# Nanobody swaps at a helix and strand of a GGDEF domain-containing protein

An isoleucine on a target helix lies at the heart of this site, within reach of every CDR loop of the starting nanobody. The target is a GGDEF domain-containing protein from Bacillaceae. All structures and binding outcomes here are computed rather than measured.

Target sequence: MKIYDEGIFLSHLELEIAKSKRFGYPFSLLVIKAVNPQSHTIALLNSILTANYRSTDLLAQLDNNTYVVLLNGTDEENAQKYLSRLIRKAVSENEIPIVAAITGFEEEDTKNKIMERLMEKMK

Starting nanobody: QVQLVESGGGSVQAGGSLRLSCAASGYISRFFAVGWFRQAPGKEREGVAALDLILGTTYYADSVKGRFTVSLDNAKNTVYLQMNSLKPEDTALYYCAAVLRYGLDRSRPESYNYWGQGTQVTVSA

The two are predicted to dock like this:
């Protein structure tokens, strides 16, 4: 299980945008932020995130409490189902308070546009 | 494009009941939460009730606890506010609101991105 850094994530995102524009495959981005985390909370959240990822997805950490997931081949509706399972595991089962949001890829997106749209939802 | 439409408002006497409905264009289940707010003339909009659409947990303002119940009918794509034992001070314009972000304070209007136009509830003594 690996949590990548932001640089690796952004490089993959740029590639995924190019592939999606060329071949028409959907993808979605998901951001999760732990609220007022402690170190044991972060360790538990890392464990939950890495146990639930698919081999085609990319999990990255933007800072000590903020994670982003690239959900390959996944439209926004199915990304929401993925996030719902994650919310139940983090919040209901483990009492980890989080803030999260989703955006699906749109044809006019650049790396900056899709990231800005995603992060704007978090404000 | 998201639109929310409230219905079910009206006039009742104190002690009566009303059920408000909030219907969404598209699937209501795409939201993470739906909240009910009200605004009486000359007063600020206040949170009344909210439903977490993922976990099913609820919030109620102290002034309505035990009298109001929020629920989801997923088959009808509708969130309801059942209002029992109505009092004259419940008179207000009632709004439903929804959000596409998880984890915000459900009681605050600032936590919601999408709003209906409102439905009037009037409770006479």
């Amino acid at each position: 299980m690996k949590i990548y850094d932001e640089g690796i994530f952004l490089s993959h995102l740029e590639l995924e945008i190019a592939k999606s524009k060329r071949f028409g495959y959907p993808f979605s981005l998901l951001v999760i932020k732990a609220v007022n985390p402690q170190s044991h909370t972060i360790a538990l959240l890392n464990s939950i995130l890495t146990a639930n990822y698919r081999s085609t997805d990319l999990l990255a950490q933007l800072d000590n409490n903020t994670y982003v997931v690239l959900l390959n081949g996944t439209d926004e509706e199915n990304a929401q189902k993925y996030l719902s399972r994650l919310i139940r595991k983090a919040v209901s089962e483990n009492e980890i308070p989080i803030v999260a949001a989703i955006t699906g890829f749109e044809e006019e997106d650049t790396k900056n546009k899709i990231m800005e749209r995603l992060m704007e939802k978090m404000k | 494009q998201v639109q929310l439409v409230e219905s079910g408002g009206g006039s009742v006497q104190a002690g009566g009941s009303l059920r408000l409905s909030c219907a969404a264009s598209g699937y209501i289940s795409r939201f993470f939460a739906v909240g009910w707010f009200r605004q009486a003339p000359g007063k600020e909009r206040e949170g009344v009730a909210a439903l977490d659409l993922i976990l099913g947990t609820t919030y109620y303002a102290d002034s309505v606890k035990g009298r109001f119940t929020v629920s989801l009918d997923n088959a009808k794509n509708t969130v309801y506010l059942q209002m029992n034992s109505l009092k004259p001070e419940d008179t207000a314009l009632y709004y439903c609101a929804a959000v596409l972000r998880y984890g915000l304070d459900r009681s605050r209007p600032e936590s919601y991105n999408y709003w209906g136009q409102g439905t009037q509830v009037t409770v006479s003594a």

Numbering is sequential along each chain and follows no antibody scheme. The central isoleucine is target I87. The binder's CDR1 and CDR2 lie against its helix, while CDR3 also meets a neighbouring strand and the end of the target chain. Swaps always refer to binder residues.

## Step 1

The predicted outcome of R101→L and Y102→I in CDR3 is a large loss of binding. No reliable pose emerges. Binder R101 had hydrogen-bonded to the backbone of target K121 and K123, and binder Y102 had rested on target I87, I98 and A100. The replacements offer neither polar side chain nor ring, and either loss could matter.

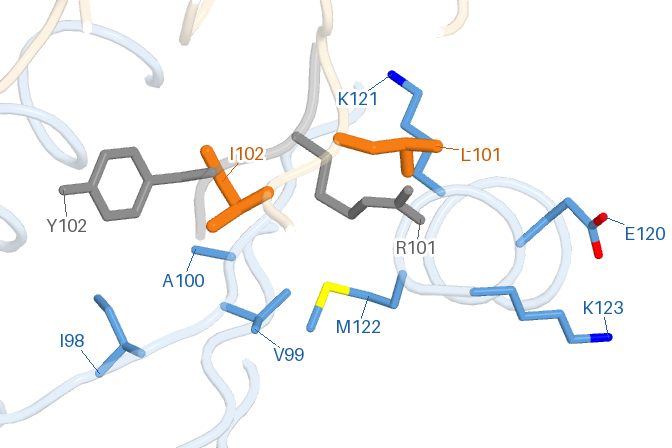
R101→L and Y102→I laid onto the earlier pose near target I98, A100 and K121, with old side chains gray, new ones orange and target residues blue. Only one of the repeated predictions is pictured each time, with dashes for its possible hydrogen bonds; only those that persist from model to model count as bonds in the text.

## Step 2

Introduced into the starting design, I54→V and L100→D tighten predicted binding. In CDR3, leucine had no stable contact, whereas aspartate forms a salt bridge with target K121. In CDR2, valine keeps contact with target S84 and I87 and packs against R88 in place of a backbone hydrogen bond. The charge pair is a plausible cause, though not isolated. Both swaps carry forward.

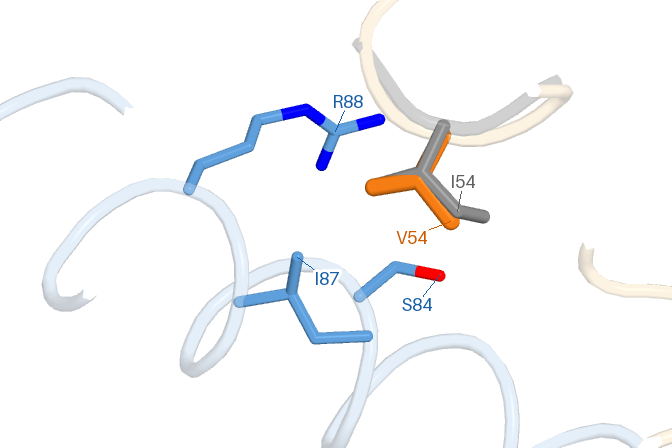
I54→V beside target S84, I87 and R88.

## Step 3

V54→I and D100→T are expected to weaken binding. Isoleucine restores the backbone hydrogen bond to target R88, but neutral threonine only grazes target K121. Losing the salt bridge probably outweighs the regained bond.

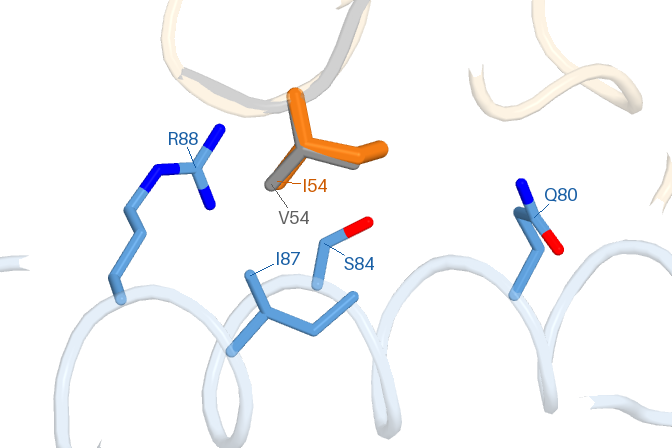
V54→I beside target Q80, S84, I87 and R88.

## Step 4

S29→T and Y102→D likely make a far poorer binder than the best design so far. The complex cannot be placed with confidence. Threonine could in principle keep the CDR1 backbone bond to target Q80, so the likelier problem is a charged aspartate facing nonpolar target I87 and I98.

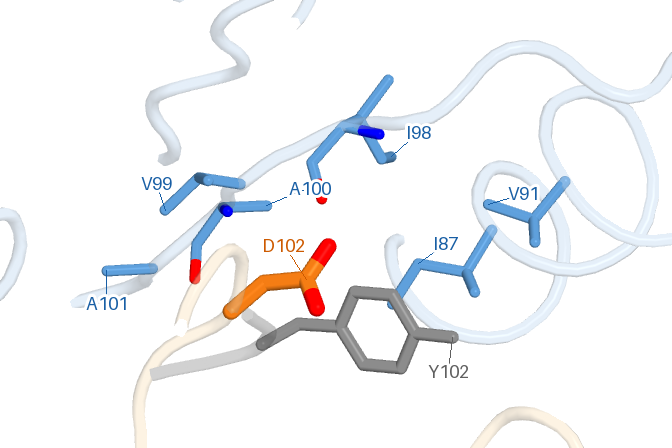
Y102→D laid onto the earlier pose near target I87, I98 and A100.

## Step 5

The binder takes R101→K and Y102→L, and a severe impairment of predicted binding follows. No dependable pose remains. Lysine keeps the charge but lacks arginine's spread of hydrogen-bond donors, and leucine lacks tyrosine's flat face against target I87 and I98. Their effects cannot be separated.

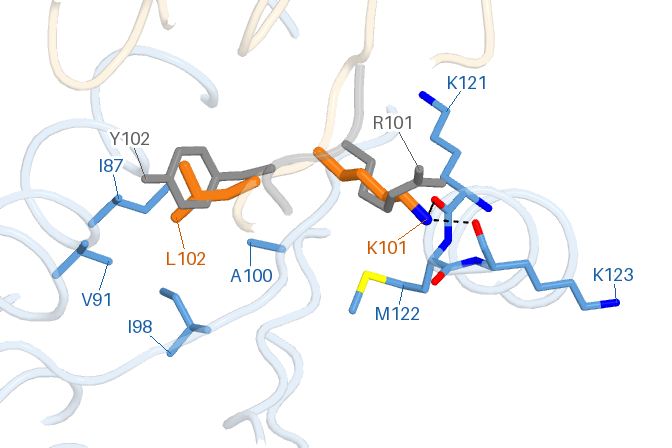
R101→K and Y102→L near target I87, I98, K121 and K123.

## Step 6

For G103→R and L104→Q in CDR3, the prediction is a loss of affinity. Arginine, like glycine, only brushes target I98 and V99. Glutamine gains packing on target V91 and P97 and a hydrogen bond to the I98 backbone. However, binder D100 loses its salt bridge and binder R101 leaves target V99, suggesting that the loop shifts at a net cost.

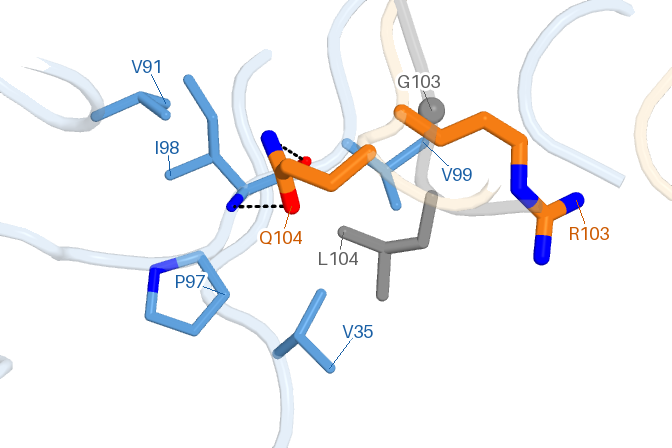
G103→R and L104→Q near target V91, P97, I98 and V99.

## Step 7

The computed outcome of L55→W and D100→G is a large loss of binding. No credible pose is found. Tryptophan may be too bulky where the CDR2 leucine lay against target I87, R88 and V91, and glycine cannot form the salt bridge to target K121.

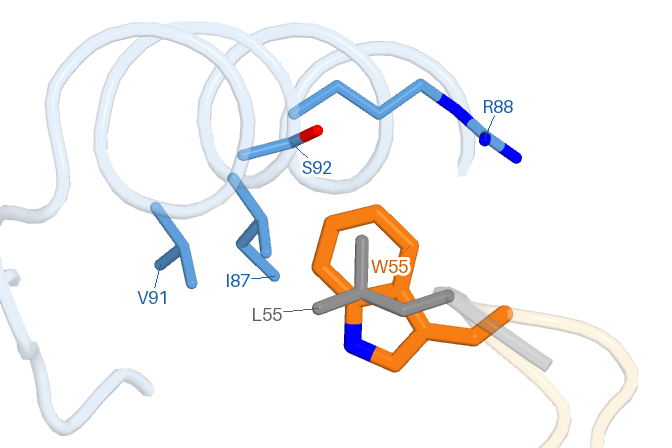
L55→W beside target I87, R88, V91 and S92.

## Step 8

Built into the best design so far, R101→N and Y102→F roughly preserve predicted binding. Phenylalanine keeps target I87, I98 and the backbone pairing with A100, and adds V91, so the hydroxyl appears dispensable. Asparagine still bonds to the target K121 backbone but gives up arginine's other contacts, while binder V54 loses its packing on target R88. Neither swap is kept.

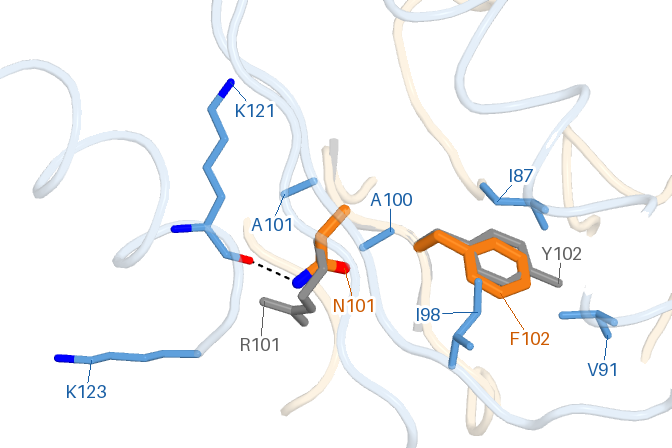
R101→N and Y102→F near target I87, V91, A100 and K121.

## Step 9

L53→T and L104→G are expected to improve binding. Neither residue at CDR2 position 53 holds a steady target contact. At 104, a glancing touch on target P97 and I98 gives way to one on V99. The contacts do not explain the gain, although glycine may let CDR3 settle more easily. Both swaps join the best design so far.

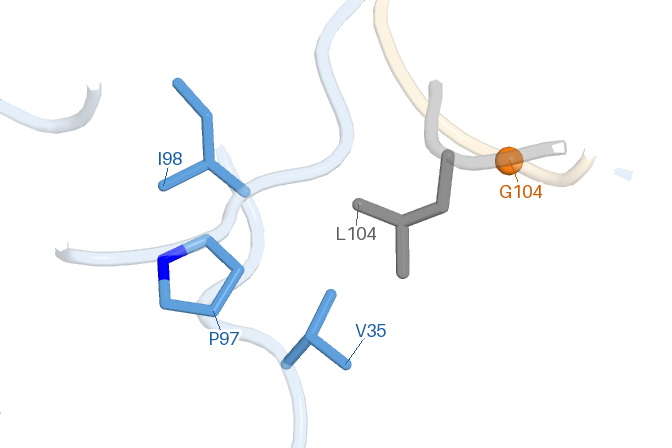
L104→G near target V35, P97 and I98.

## Step 10

With R30→S and F32→L in CDR1, the binder is likely poorer than the best design so far. Serine keeps the backbone bond to target Q80. Phenylalanine had covered target Q80, L83 and I87, but leucine scarcely reaches L83 and A100, perhaps underfilling the patch. Binder S29 also loses its bond to target Q80, and binder V54 its packing on target R88.

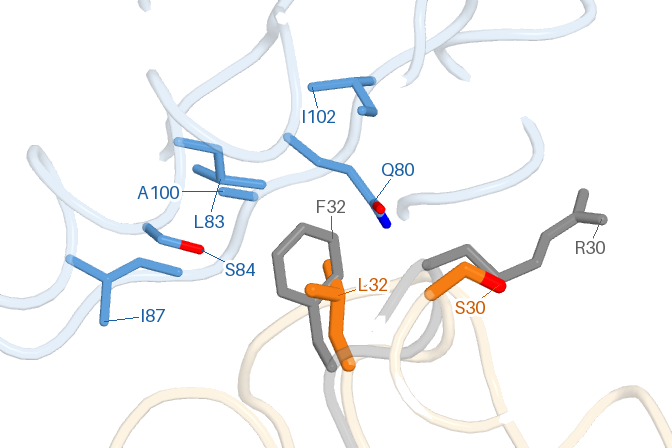
R30→S and F32→L near target Q80, L83 and I87.

## Step 11

The swaps Y102→F and G103→I bring a steep decline in modelled binding. Phenylalanine makes the same contacts as in step 8, isoleucine only skims target I98 and V99, and binder R101 loses target V99. That contact also went when G103 was replaced in step 6, so the loop may depend on glycine's flexibility.

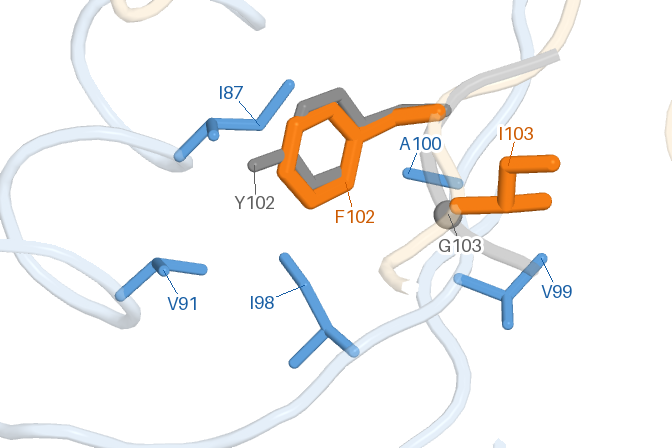
Y102→F and G103→I near target I87, I98, V99 and A100.

## Step 12

For S29→N and L55→S, a large loss of affinity is predicted. Asparagine keeps the backbone bond to target Q80, but small, polar serine abandons leucine's packing on target I87, R88, V91 and S92. Binder R30 also loses its bond to target Q80 and approaches the like charge of target K121. New contact between binder Y102 and target V91 evidently does not compensate.

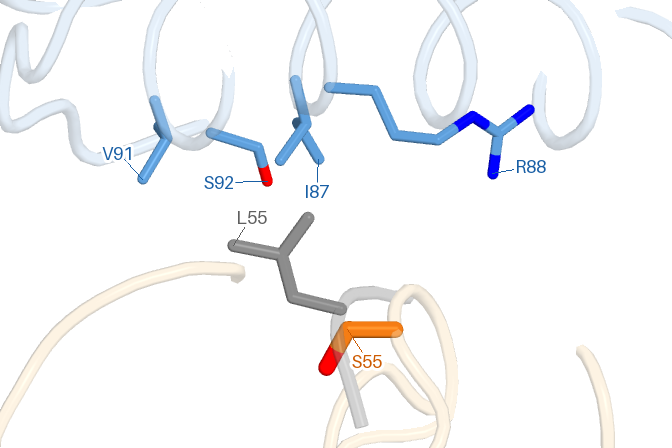
L55→S beside target I87, R88, V91 and S92.

## Step 13

The predicted outcome of R101→Q and Y102→S is a sharp loss of binding. The pose is no longer trustworthy. Glutamine can still donate hydrogen bonds but is shorter than the arginine that spanned target V99, K121 and M122. Serine offers little to nonpolar target I87 and I98. Both may contribute.

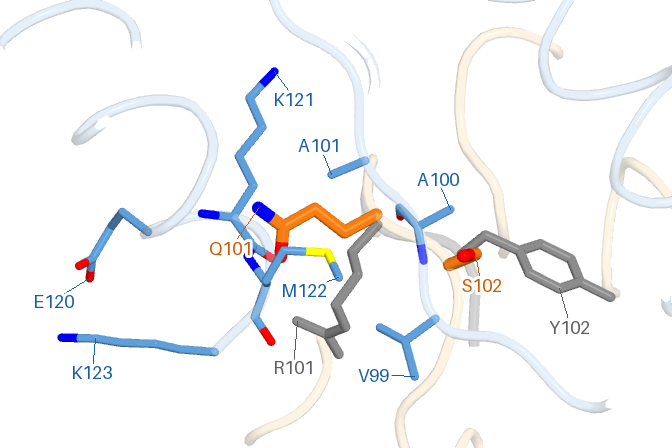
R101→Q and Y102→S laid onto the earlier pose near target V99, A100, K121 and M122.

## Step 14

Added to the best design so far, S29→Y and L55→F loosen predicted binding. Tyrosine keeps the backbone bond to target Q80, phenylalanine meets the same helix residues as leucine, and binder Y102 gains target V91. The contacts leave the decline unexplained, though a rigid ring may fit the helix less well.

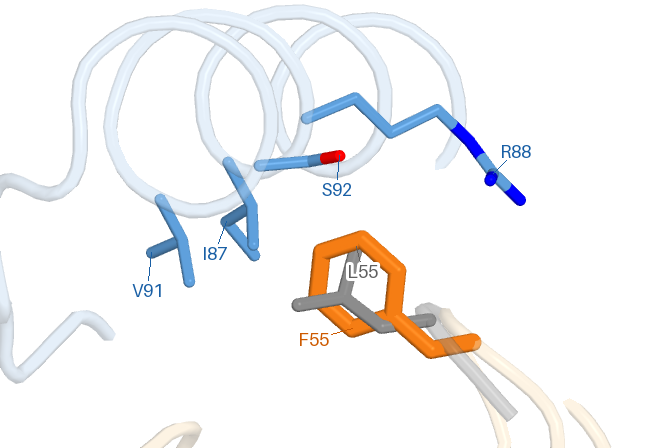
L55→F beside target I87, R88, V91 and S92.

## Step 15

Y27→F and Y102→A are expected to weaken binding. Without its hydroxyl, the CDR1 ring loses steady contact with target E77. Alanine loses target I98 but retains I87 and the backbone pairing with A100. A ring at 102 is therefore not essential to the modelled pose.

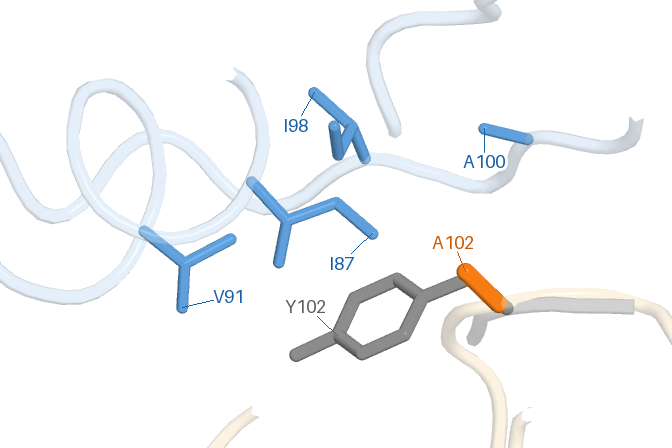
Y102→A near target I87, V91, I98 and A100.

## Step 16

F31→S and V54→Q likely give a poorer binder than the best design so far. CDR1 position 31 has only marginal contact with target Q80 either way. Glutamine hydrogen-bonds to target S84 and keeps I87, but loses R88. Binder R30 also lets go of target Q80, and binder F32 of target I87, suggesting a disturbed fit along the helix.

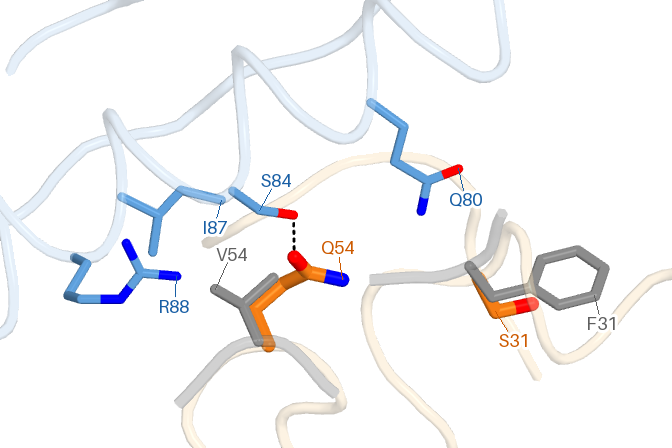
F31→S and V54→Q near target Q80, S84, I87 and R88.

## Step 17

The binder receives R30→I and Y102→M, and predicted binding is heavily impaired. No convincing pose results. Branched isoleucine may disturb the CDR1 backbone at target Q80, or flexible methionine may sit poorly on target I87 and I98. Since alanine at 102 retained a pose, the missing ring alone seems an insufficient explanation.

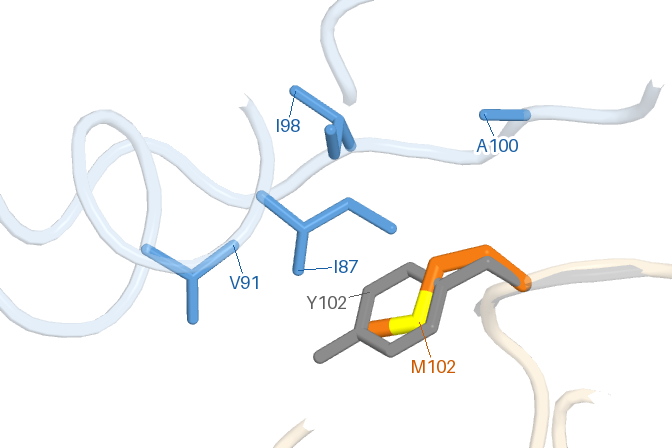
Y102→M near target I87, V91, I98 and A100.

## Step 18

For F31→L and L55→M, the computed result is a loss of affinity. Position 31 still just grazes target Q80, methionine keeps target I87, R88, V91 and S92, and binder Y102 gains target V91. The contacts offer no clear cause, though methionine may be harder to hold in place than leucine.

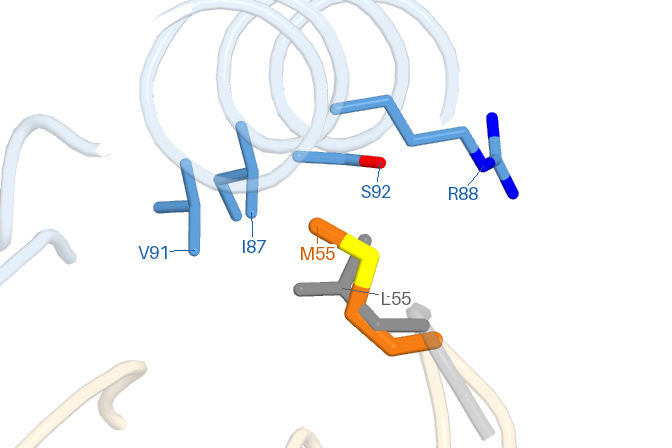
L55→M beside target I87, R88, V91 and S92.

## What the target wants from a binder

The best design overall comes from step 9 and carries L53→T, I54→V, L100→D and L104→G. It is predicted to bind far better than the start, with a confidently modelled interface.

Final nanobody: QVQLVESGGGSVQAGGSLRLSCAASGYISRFFAVGWFRQAPGKEREGVAALDTVLGTTYYADSVKGRFTVSLDNAKNTVYLQMNSLKPEDTALYYCAAVDRYGGDRSRPESYNYWGQGTQVTVSA

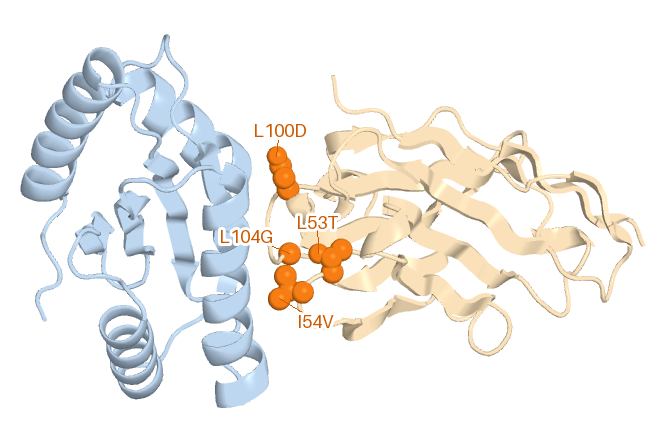
The whole final complex, with the target pale blue, the binder pale orange and side chains that differ from the start as orange spheres.

The predictions favor nonpolar cover around target I87: phenylalanine at binder 32, compact valine at 54, leucine at 55 and tyrosine or phenylalanine at 102. Backbone hydrogen bonds frame this patch, from binder 29 and 30 to target Q80 and from binder 102 to target A100. At the edge, binder Y27 meets target E77.

Near the target's chain end, they favor aspartate at binder 100, paired with target K121, and a backbone-bonding side chain at 101. Arginine serves there, as does asparagine alongside binder F102. Glycines at binder 103 and 104 and threonine at 53 belong to the preferred design despite little or no contact.

Because swaps come in pairs, individual preferences remain inferences. The predictions argue against removing the salt bridge, placing bulk at 103, putting a small polar residue at 55 or 102, or trading the leucine at 55 for a ring or methionine.